# Minibinder changes against Activator of Hsp90 ATPase homologue 1/2-like C-terminal domain-containing protein

Target sequence: MKNQTYQIDIQAPASVVFHKMLDKETYKLWTSEFNPTSDYEGGWNKGDKIYFIGQNKEGKREGMVAKILENIPNEFVSIYHYGILDGDIEITEGPAVESWAGGTENYHFKEHNGITNVTVKVDTTEEYLSYFYETWPKALSRLKEICE

Starting binder: MVEEILKKLTPEEREIFEKLYKKMEEESNFLGVIFPGGFHPRPAENVLKAAGVENVTEKDKKIAEKIKKNLPKIHIERLKNQ

Computed backbone of the complex, before any changes:
């Protein structure tokens, strides 16, 4: 995997940007650029298990199994991806997860003069680098629109 | 790009590939889903069963995993054409 970095400046306080990025209804909106059915189940507190979910054509749940490594309100969130959610079953070992399990998705928030810089650092599999390079900026632009 | 993938496959692997590819034509996220944290493949057994492979064997799963290494380019192209 390679770590990719994305940045955007948002004309809003870090508290506003942080909450809009993580709150369920706004999370679903800005992440729809990746997946129209994007959602989550779980919590954002340090140590919480969280599922990043979507729905297949049959309406069945599928997603990522993750753990929140750190949450410093308005400053930093670290997400540790370690499994696949298949309905109610967690798959954390084997060929489906070996190439990407243990990757992190980190959000940094720094406010200066009423403007918040959001920096996203995500471990990305080489096959999808070009897709995420093109898509993360669109998703962050959606977040900017929601906050401003 | 499909023709290049097919040239690298044995007849047995090609049979599995064609079943998976047919399902991908019907559903762009058939093999897996994209989240902010990455691409998350569906388990090999699940995709094989959904593609009509009966009595999935360990050999079938290995073939599916080999084929999945070739599919990200196709997946990305379908997403861009939505």
């Amino acid at each position: 995997m390679k770590n990719q970095t994305y940045q955007i400046d948002i004309q809003a306080p870090a508290s506003v940007v942080f909450h809009k990025m993580l709150d369920k209804e706004t999370y679903k909106l800005w992440t729809s650029e990746f997946n129209p059915t994007s959602d989550y189940e779980g919590g954002w507190n340090k140590g919480d298990k969280i599922y990043f979910i979507g729905q297949n054509k049959e309406g069945k749940r599928e997603g990522m199994v993750a753990k929140i490594l750190e949450n410093i309100p308005n400053e930093f969130v670290s997400i540790y991806h370690y499994g696949i959610l298949d309905g109610d079953i967690e798959i954390t070992e084997g060929p489906a997860v070996e190439s990407w399990a243990g990757g992190t998705e980190n959000y940094h928030f720094k406010e200066h003069n009423g403007i918040t810089n959001v920096t996203v650092k995500v471990d990305t599999t080489e096959e999808y680098l070009s897709y995420f390079y093109e898509t993360w900026p669109k998703a962050l632009s959606r977040l900017k629109e929601i906050c401003e | 790009m499909v023709e290049e993938i097919l040239k690298k496959l044995t007849p047995e692997e090609r049979e599995i590939f064609e079943k998976l590819y047919k399902k991908m034509e019907e559903e762009s996220n058939f093999l897996g889903v994209i989240f902010p944290g990455g691409f998350h493949p569906r388990p090999a057994e699940n995709v094989l069963k959904a593609a009509g492979v009966e009595n999935v064997t360990e050999k079938d799963k290995k073939i599916a995993e080999k084929i999945k290494k070739n599919l990200p380019k196709i997946h990305i192209e379908r997403l861009k054409n939505q």

Nothing was measured in a lab: both the structures and the effect of each change were computed predictions.

## The binder's central loop

The first candidate, H40W+E65I, was predicted to bind about as well as the start, which remained the working design. In the binder's loop, His40 had rested against target Met64 and Trp100. The larger Trp40 lay instead against target Glu62, Gly63 and Ile84 and hydrogen-bonded to the Gly63 backbone, while binder Val33 lost touch with Glu62. These gains and losses may have cancelled. Binder position 65, in helix 4, made no lasting contact either way.

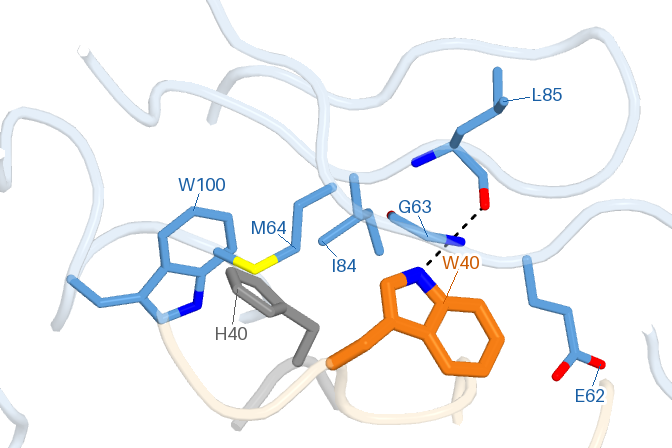
H40W near target Glu62, Gly63, Met64, Ile84 and Trp100, with the old side chain gray, the new one orange and target residues blue. Each close-up shows one of several predicted models, with close polar atoms joined by dashes; the text goes by what most predictions agree on, which may be fewer bonds.

I34F+N46H brought a large predicted loss. Binder Ile34 had sat among target Phe34, Tyr128, Tyr131 and Phe132, and Asn46, in binder helix 3, had hydrogen-bonded to target Asp86. The candidate could not be placed reliably, so crowding of that aromatic cluster and a broken hydrogen bond both remained possible causes.

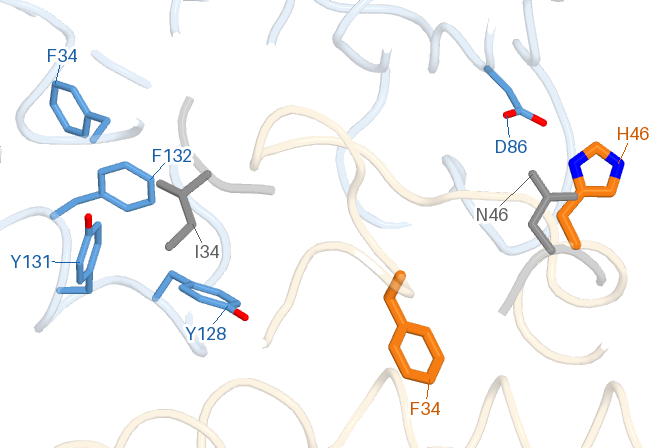
I34F+N46H laid onto the earlier pose, near target Phe34, Asp86, Tyr128, Tyr131 and Phe132.

V33Q+F39Y was predicted to bind better and became the working design. Where binder Val33 had only leaned on target Glu62, Gln33 hydrogen-bonded to target Asn35, Glu62 and the Gln55 backbone. Binder Tyr39 met target Tyr128 as phenylalanine had, and the binder's Gly37 backbone gained a hydrogen bond to target His81. An amide plausibly suited the polar surroundings of position 33, though neither change was made alone.

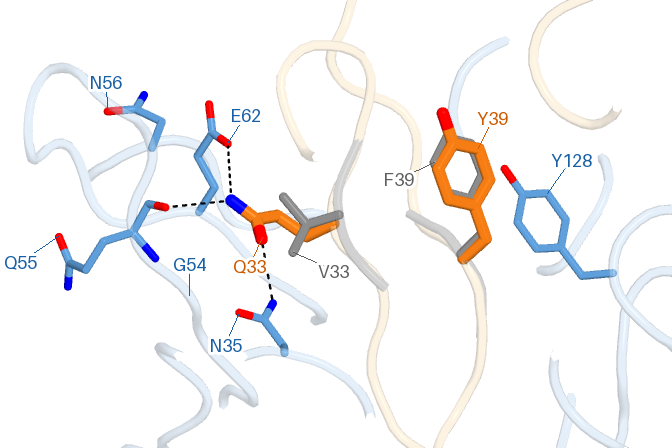
V33Q+F39Y with target Asn35, Gln55, Glu62 and Tyr128.

P36V was predicted to bind far worse. The binder's Pro36 had nestled against target Thr31, Phe34 and Trp136, and with valine no dependable binding arrangement emerged. The proline ring probably both fitted this largely aromatic patch and held the loop in shape.

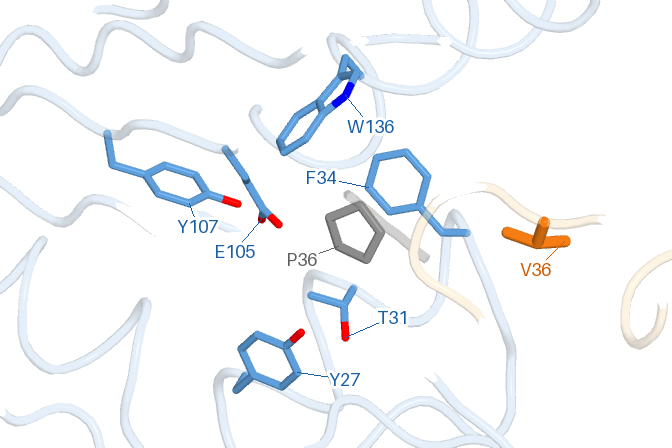
P36V laid onto the earlier pose, near target Thr31, Phe34 and Trp136.

F35L gave a predicted gain and was carried forward. Binder Phe35 had contacted target Phe52, Ile53, Gly54, Gly63 and Met64. Leu35 kept Phe52 and Ile53 and traded the rest for target Asn35 and Ser38. A smaller hydrophobic side chain may have settled in more easily, even though binder Gly37 lost its bond to target His81.

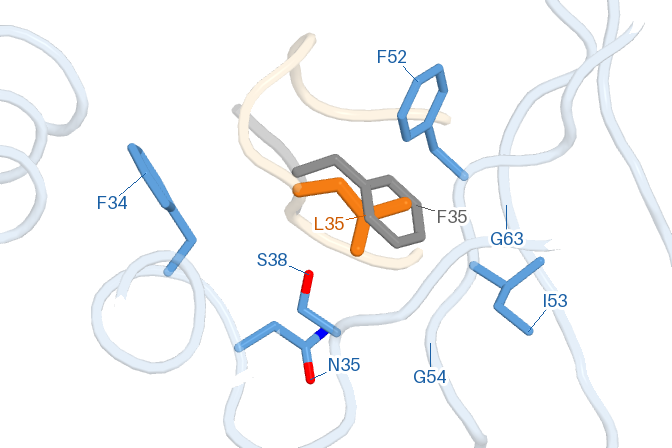
F35L with target Asn35, Ser38, Phe52 and Ile53.

## The loop around target Lys57, Glu62 and Met64

A large predicted loss followed E27K+L35M. The binder's loop residue Glu27 had lain against target Lys57 and hydrogen-bonded to its backbone, so lysine may have introduced charge repulsion. Flexible methionine might also have fitted target Phe52 and Ile53 less well than leucine. With no trustworthy model of the complex, neither explanation could be checked.

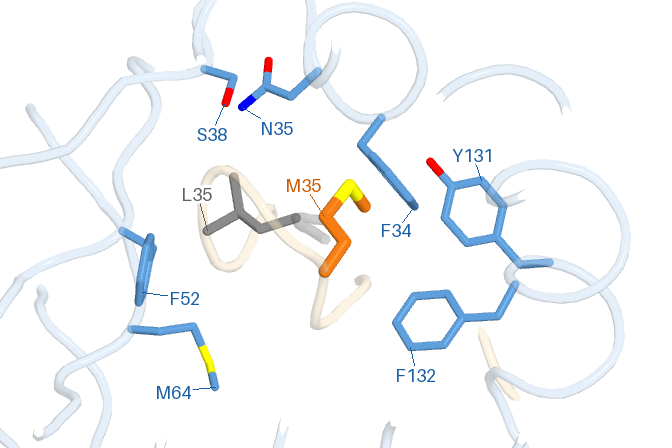
L35M with target Asn35, Ser38, Phe52 and Met64.

With H40E, the binder was predicted to bind far worse, and its position on the target became uncertain. Binder His40 had touched target Met64 and Trp100, nonpolar neighbours that would probably offer a carboxylate little in return for shedding its water.

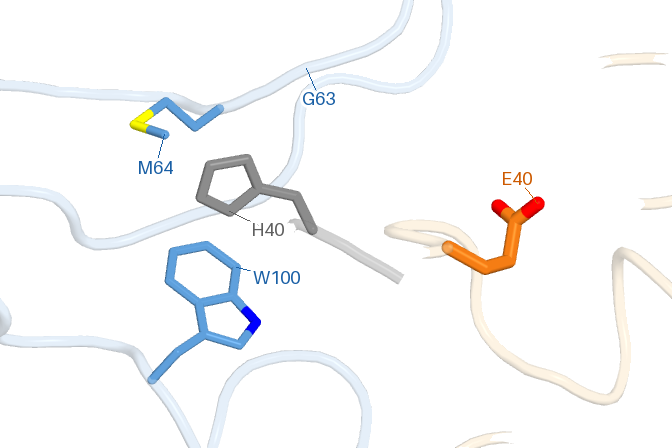
H40E laid onto the earlier pose, near target Gly63, Met64 and Trp100.

E27Q produced a predicted loss. Binder Gln27 still touched target Lys57 but no longer bonded to its backbone, and binder His75 stopped packing against target Tyr128. Since glutamine is about the size of glutamate, the missing negative charge was a likely cause.

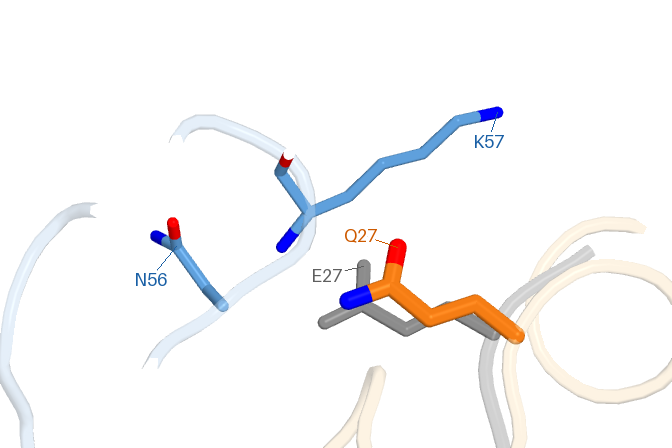
E27Q with target Asn56 and Lys57.

Q33P was also predicted to bind worse. Binder Pro33 stayed against target Glu62 but gave up the hydrogen bonds to target Asn35 and Glu62 and the contact with Gly54. Binder Glu27 lost its bond to the target's Lys57 backbone too. This supported a role for the glutamine amide, although proline may also have bent the loop.

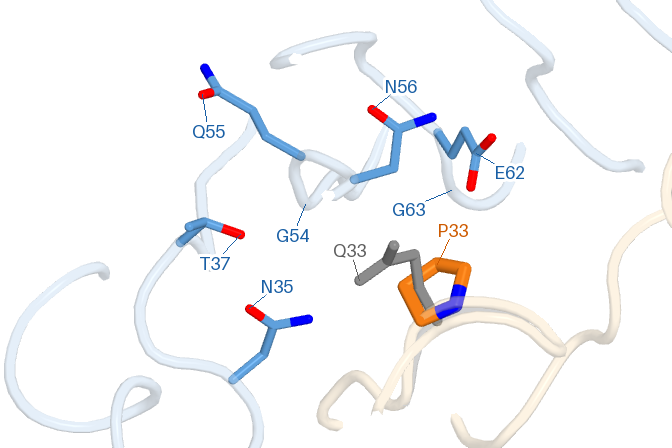
Q33P with target Asn35, Gly54 and Glu62.

## The loop and helix 4

L35I+L79W led to a large predicted loss and no reliable placement. Binder Leu35 had occupied the site by target Phe52 and Ile53, while Leu79, in binder helix 4, had rested on target Tyr131. Either isoleucine's branching near the backbone or tryptophan's bulk could have spoiled the fit.

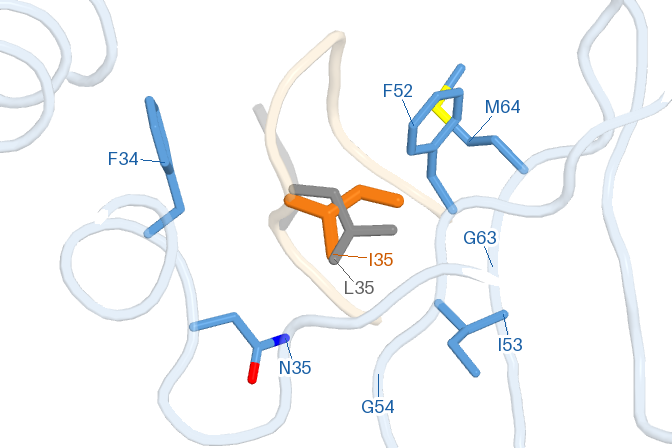
L35I with target Asn35, Phe52, Ile53 and Met64.

R42A was predicted to bind worse. Arg42, in the binder's loop, had formed a salt bridge with target Glu62, whereas alanine made no persistent contact. Binder Ile34 also slipped away from target Tyr128. A new contact between binder Pro41 and target Trp100 apparently did not compensate for the missing charge pair.

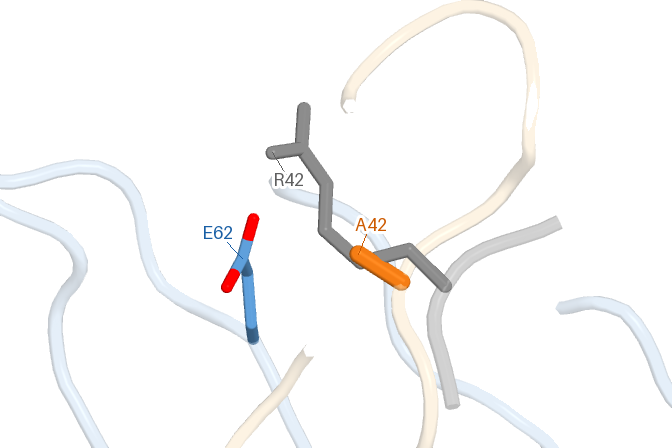
R42A with target Glu62.

Y39V came out as a predicted loss. Binder Val39 retained target Tyr128 and added Phe132, binder Leu35 reached target Met64, and the binder's Pro36 and Gly37 backbones hydrogen-bonded to target Trp136 and Glu105, respectively. However, binder Glu27 and Gln33 lost their hydrogen bonds to target Lys57 and Glu62, and binder Ile34 left target Tyr128. The aromatic ring may have helped position the loop, but these mixed contacts did not clearly explain the result.

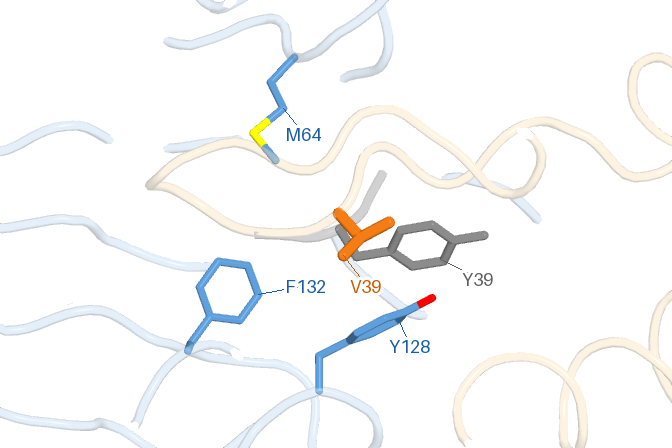
Y39V with target Met64, Tyr128 and Phe132.

G38Y+H75I was predicted to bind far worse, with no convincing complex. Binder Gly38 had only grazed target Phe132, while His75, in binder helix 4, had both pressed against and hydrogen-bonded to target Tyr128. Tyrosine might have strained the loop, and isoleucine's side chain cannot hydrogen-bond, but their effects were not separated.

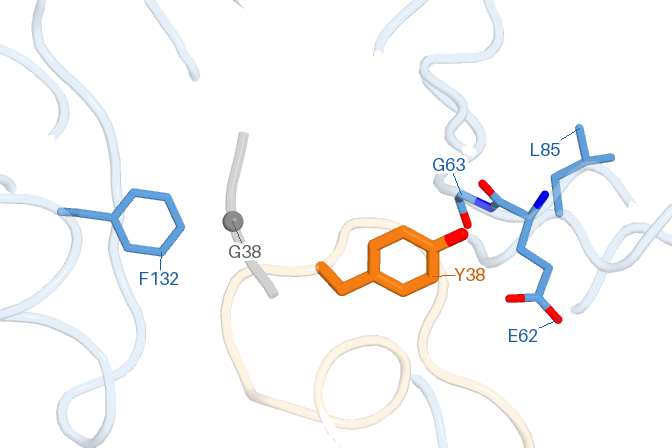
G38Y laid onto the earlier pose, near target Glu62, Gly63, Leu85 and Phe132.

## Contacts with target Lys57, Glu62, Trp100 and Tyr128

E27R caused a large predicted loss and left the binding geometry unresolved. It put a positive charge where binder Glu27 had met target Lys57. Repulsion would fit both this result and the milder loss with neutral glutamine.

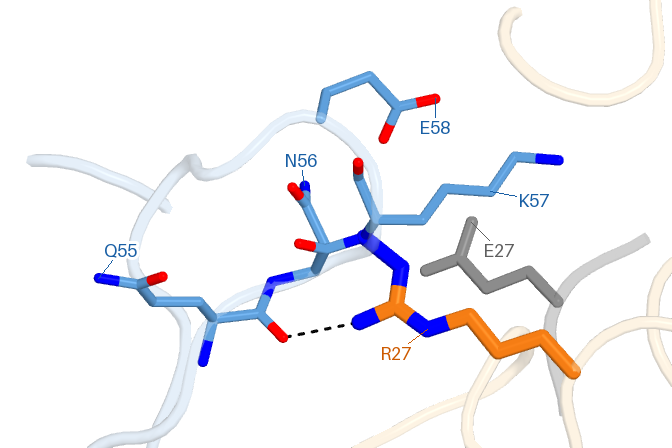
E27R with target Gln55, Asn56, Lys57 and Glu58.

E27T, too, was predicted to bind far worse. Binder Thr27 kept touching target Lys57 without bonding to its backbone, and binder His75 lost its packing with target Tyr128. Glutamine had shown the same pattern, so the contacts did not explain the larger loss. Threonine's short, branched shape may have added to the cost of removing the charge.

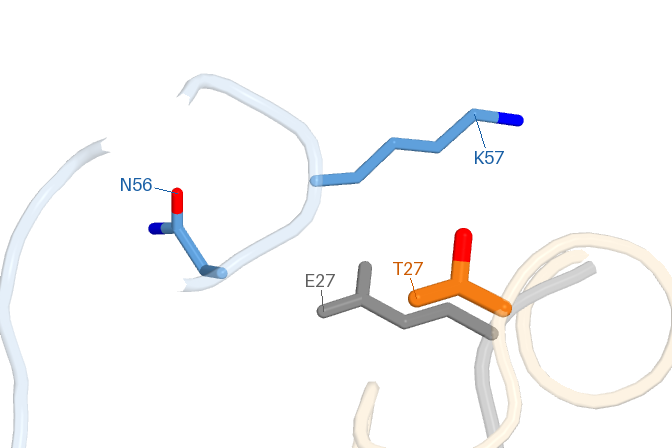
E27T with target Asn56 and Lys57.

R42K yielded a predicted gain and entered the working design. Binder Lys42 preserved the salt bridge to target Glu62 and now lay against target Asp86. Binder Glu27, Gln33 and Leu35 picked up contacts with target Asn56, Gln55 and Met64, respectively. Lysine kept the charge that alanine had lacked, and its slimmer tip may have let the loop sit more snugly.

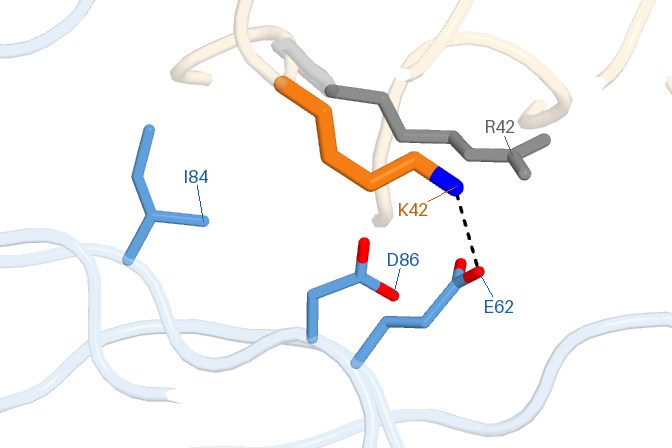
R42K with target Glu62, Ile84 and Asp86.

For H40V+H75Q, the result was a large predicted loss. Binder Val40 held on to target Met64 and Trp100 and added Gly63 and Ile84, while binder Pro41 also reached Trp100. Binder Gln75 still hydrogen-bonded to target Tyr128 but no longer packed against it. Farther away, binder Glu26 lost its salt bridge to target Lys57, and binder Glu27 and Gln33 parted from target Asn56 and Gln55. The loop may have shifted, through either change or both.

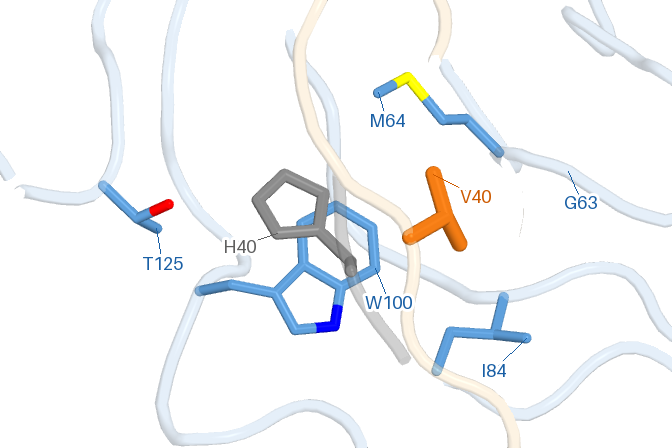
H40V with target Gly63, Met64, Ile84 and Trp100.

## The whole interface

The best design carried V33Q+F35L+F39Y+R42K. It was predicted to bind far better than the start, with a confidently modelled interface.

Final binder: MVEEILKKLTPEEREIFEKLYKKMEEESNFLGQILPGGYHPKPAENVLKAAGVENVTEKDKKIAEKIKKNLPKIHIERLKNQ

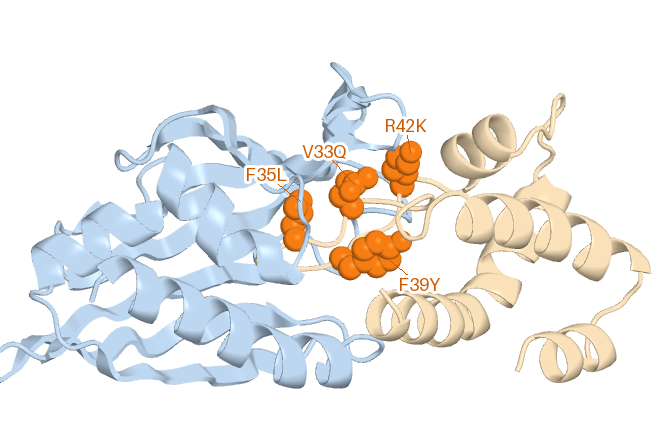
The final complex, with the target pale blue, the binder pale orange and side chains that differ from the start as orange spheres.

The predictions favored a binder loop with a closely fitted hydrophobic centre: Ile34 against target Tyr128, Tyr131 and Phe132, Leu35 against target Phe52 and Ile53, and Pro36 against target Phe34 and Trp136. They preferred an aromatic ring to valine at binder position 39. Binder helix 4 covered target Tyr128 and Tyr131 using Pro72, His75, Ile76 and Leu79, though none of these was changed alone.

Around that centre, the predictions favored complementary polar side chains on the binder: glutamate at 27 beside target Lys57, glutamine at 33 for hydrogen bonds to target Asn35 and Glu62, and a positive charge at 42, preferably lysine, by target Glu62 and Asp86. Histidine suited binder position 40, where tryptophan also appeared tolerated.

They argued against removing or reversing the binder's charge at 27, placing proline at 33, swapping Pro36 for valine, putting an acid at 40 or trimming 42 to alanine. Bulkier residues at binder positions 34, 38 and 79 were suspect too, but those predicted losses came only from paired changes.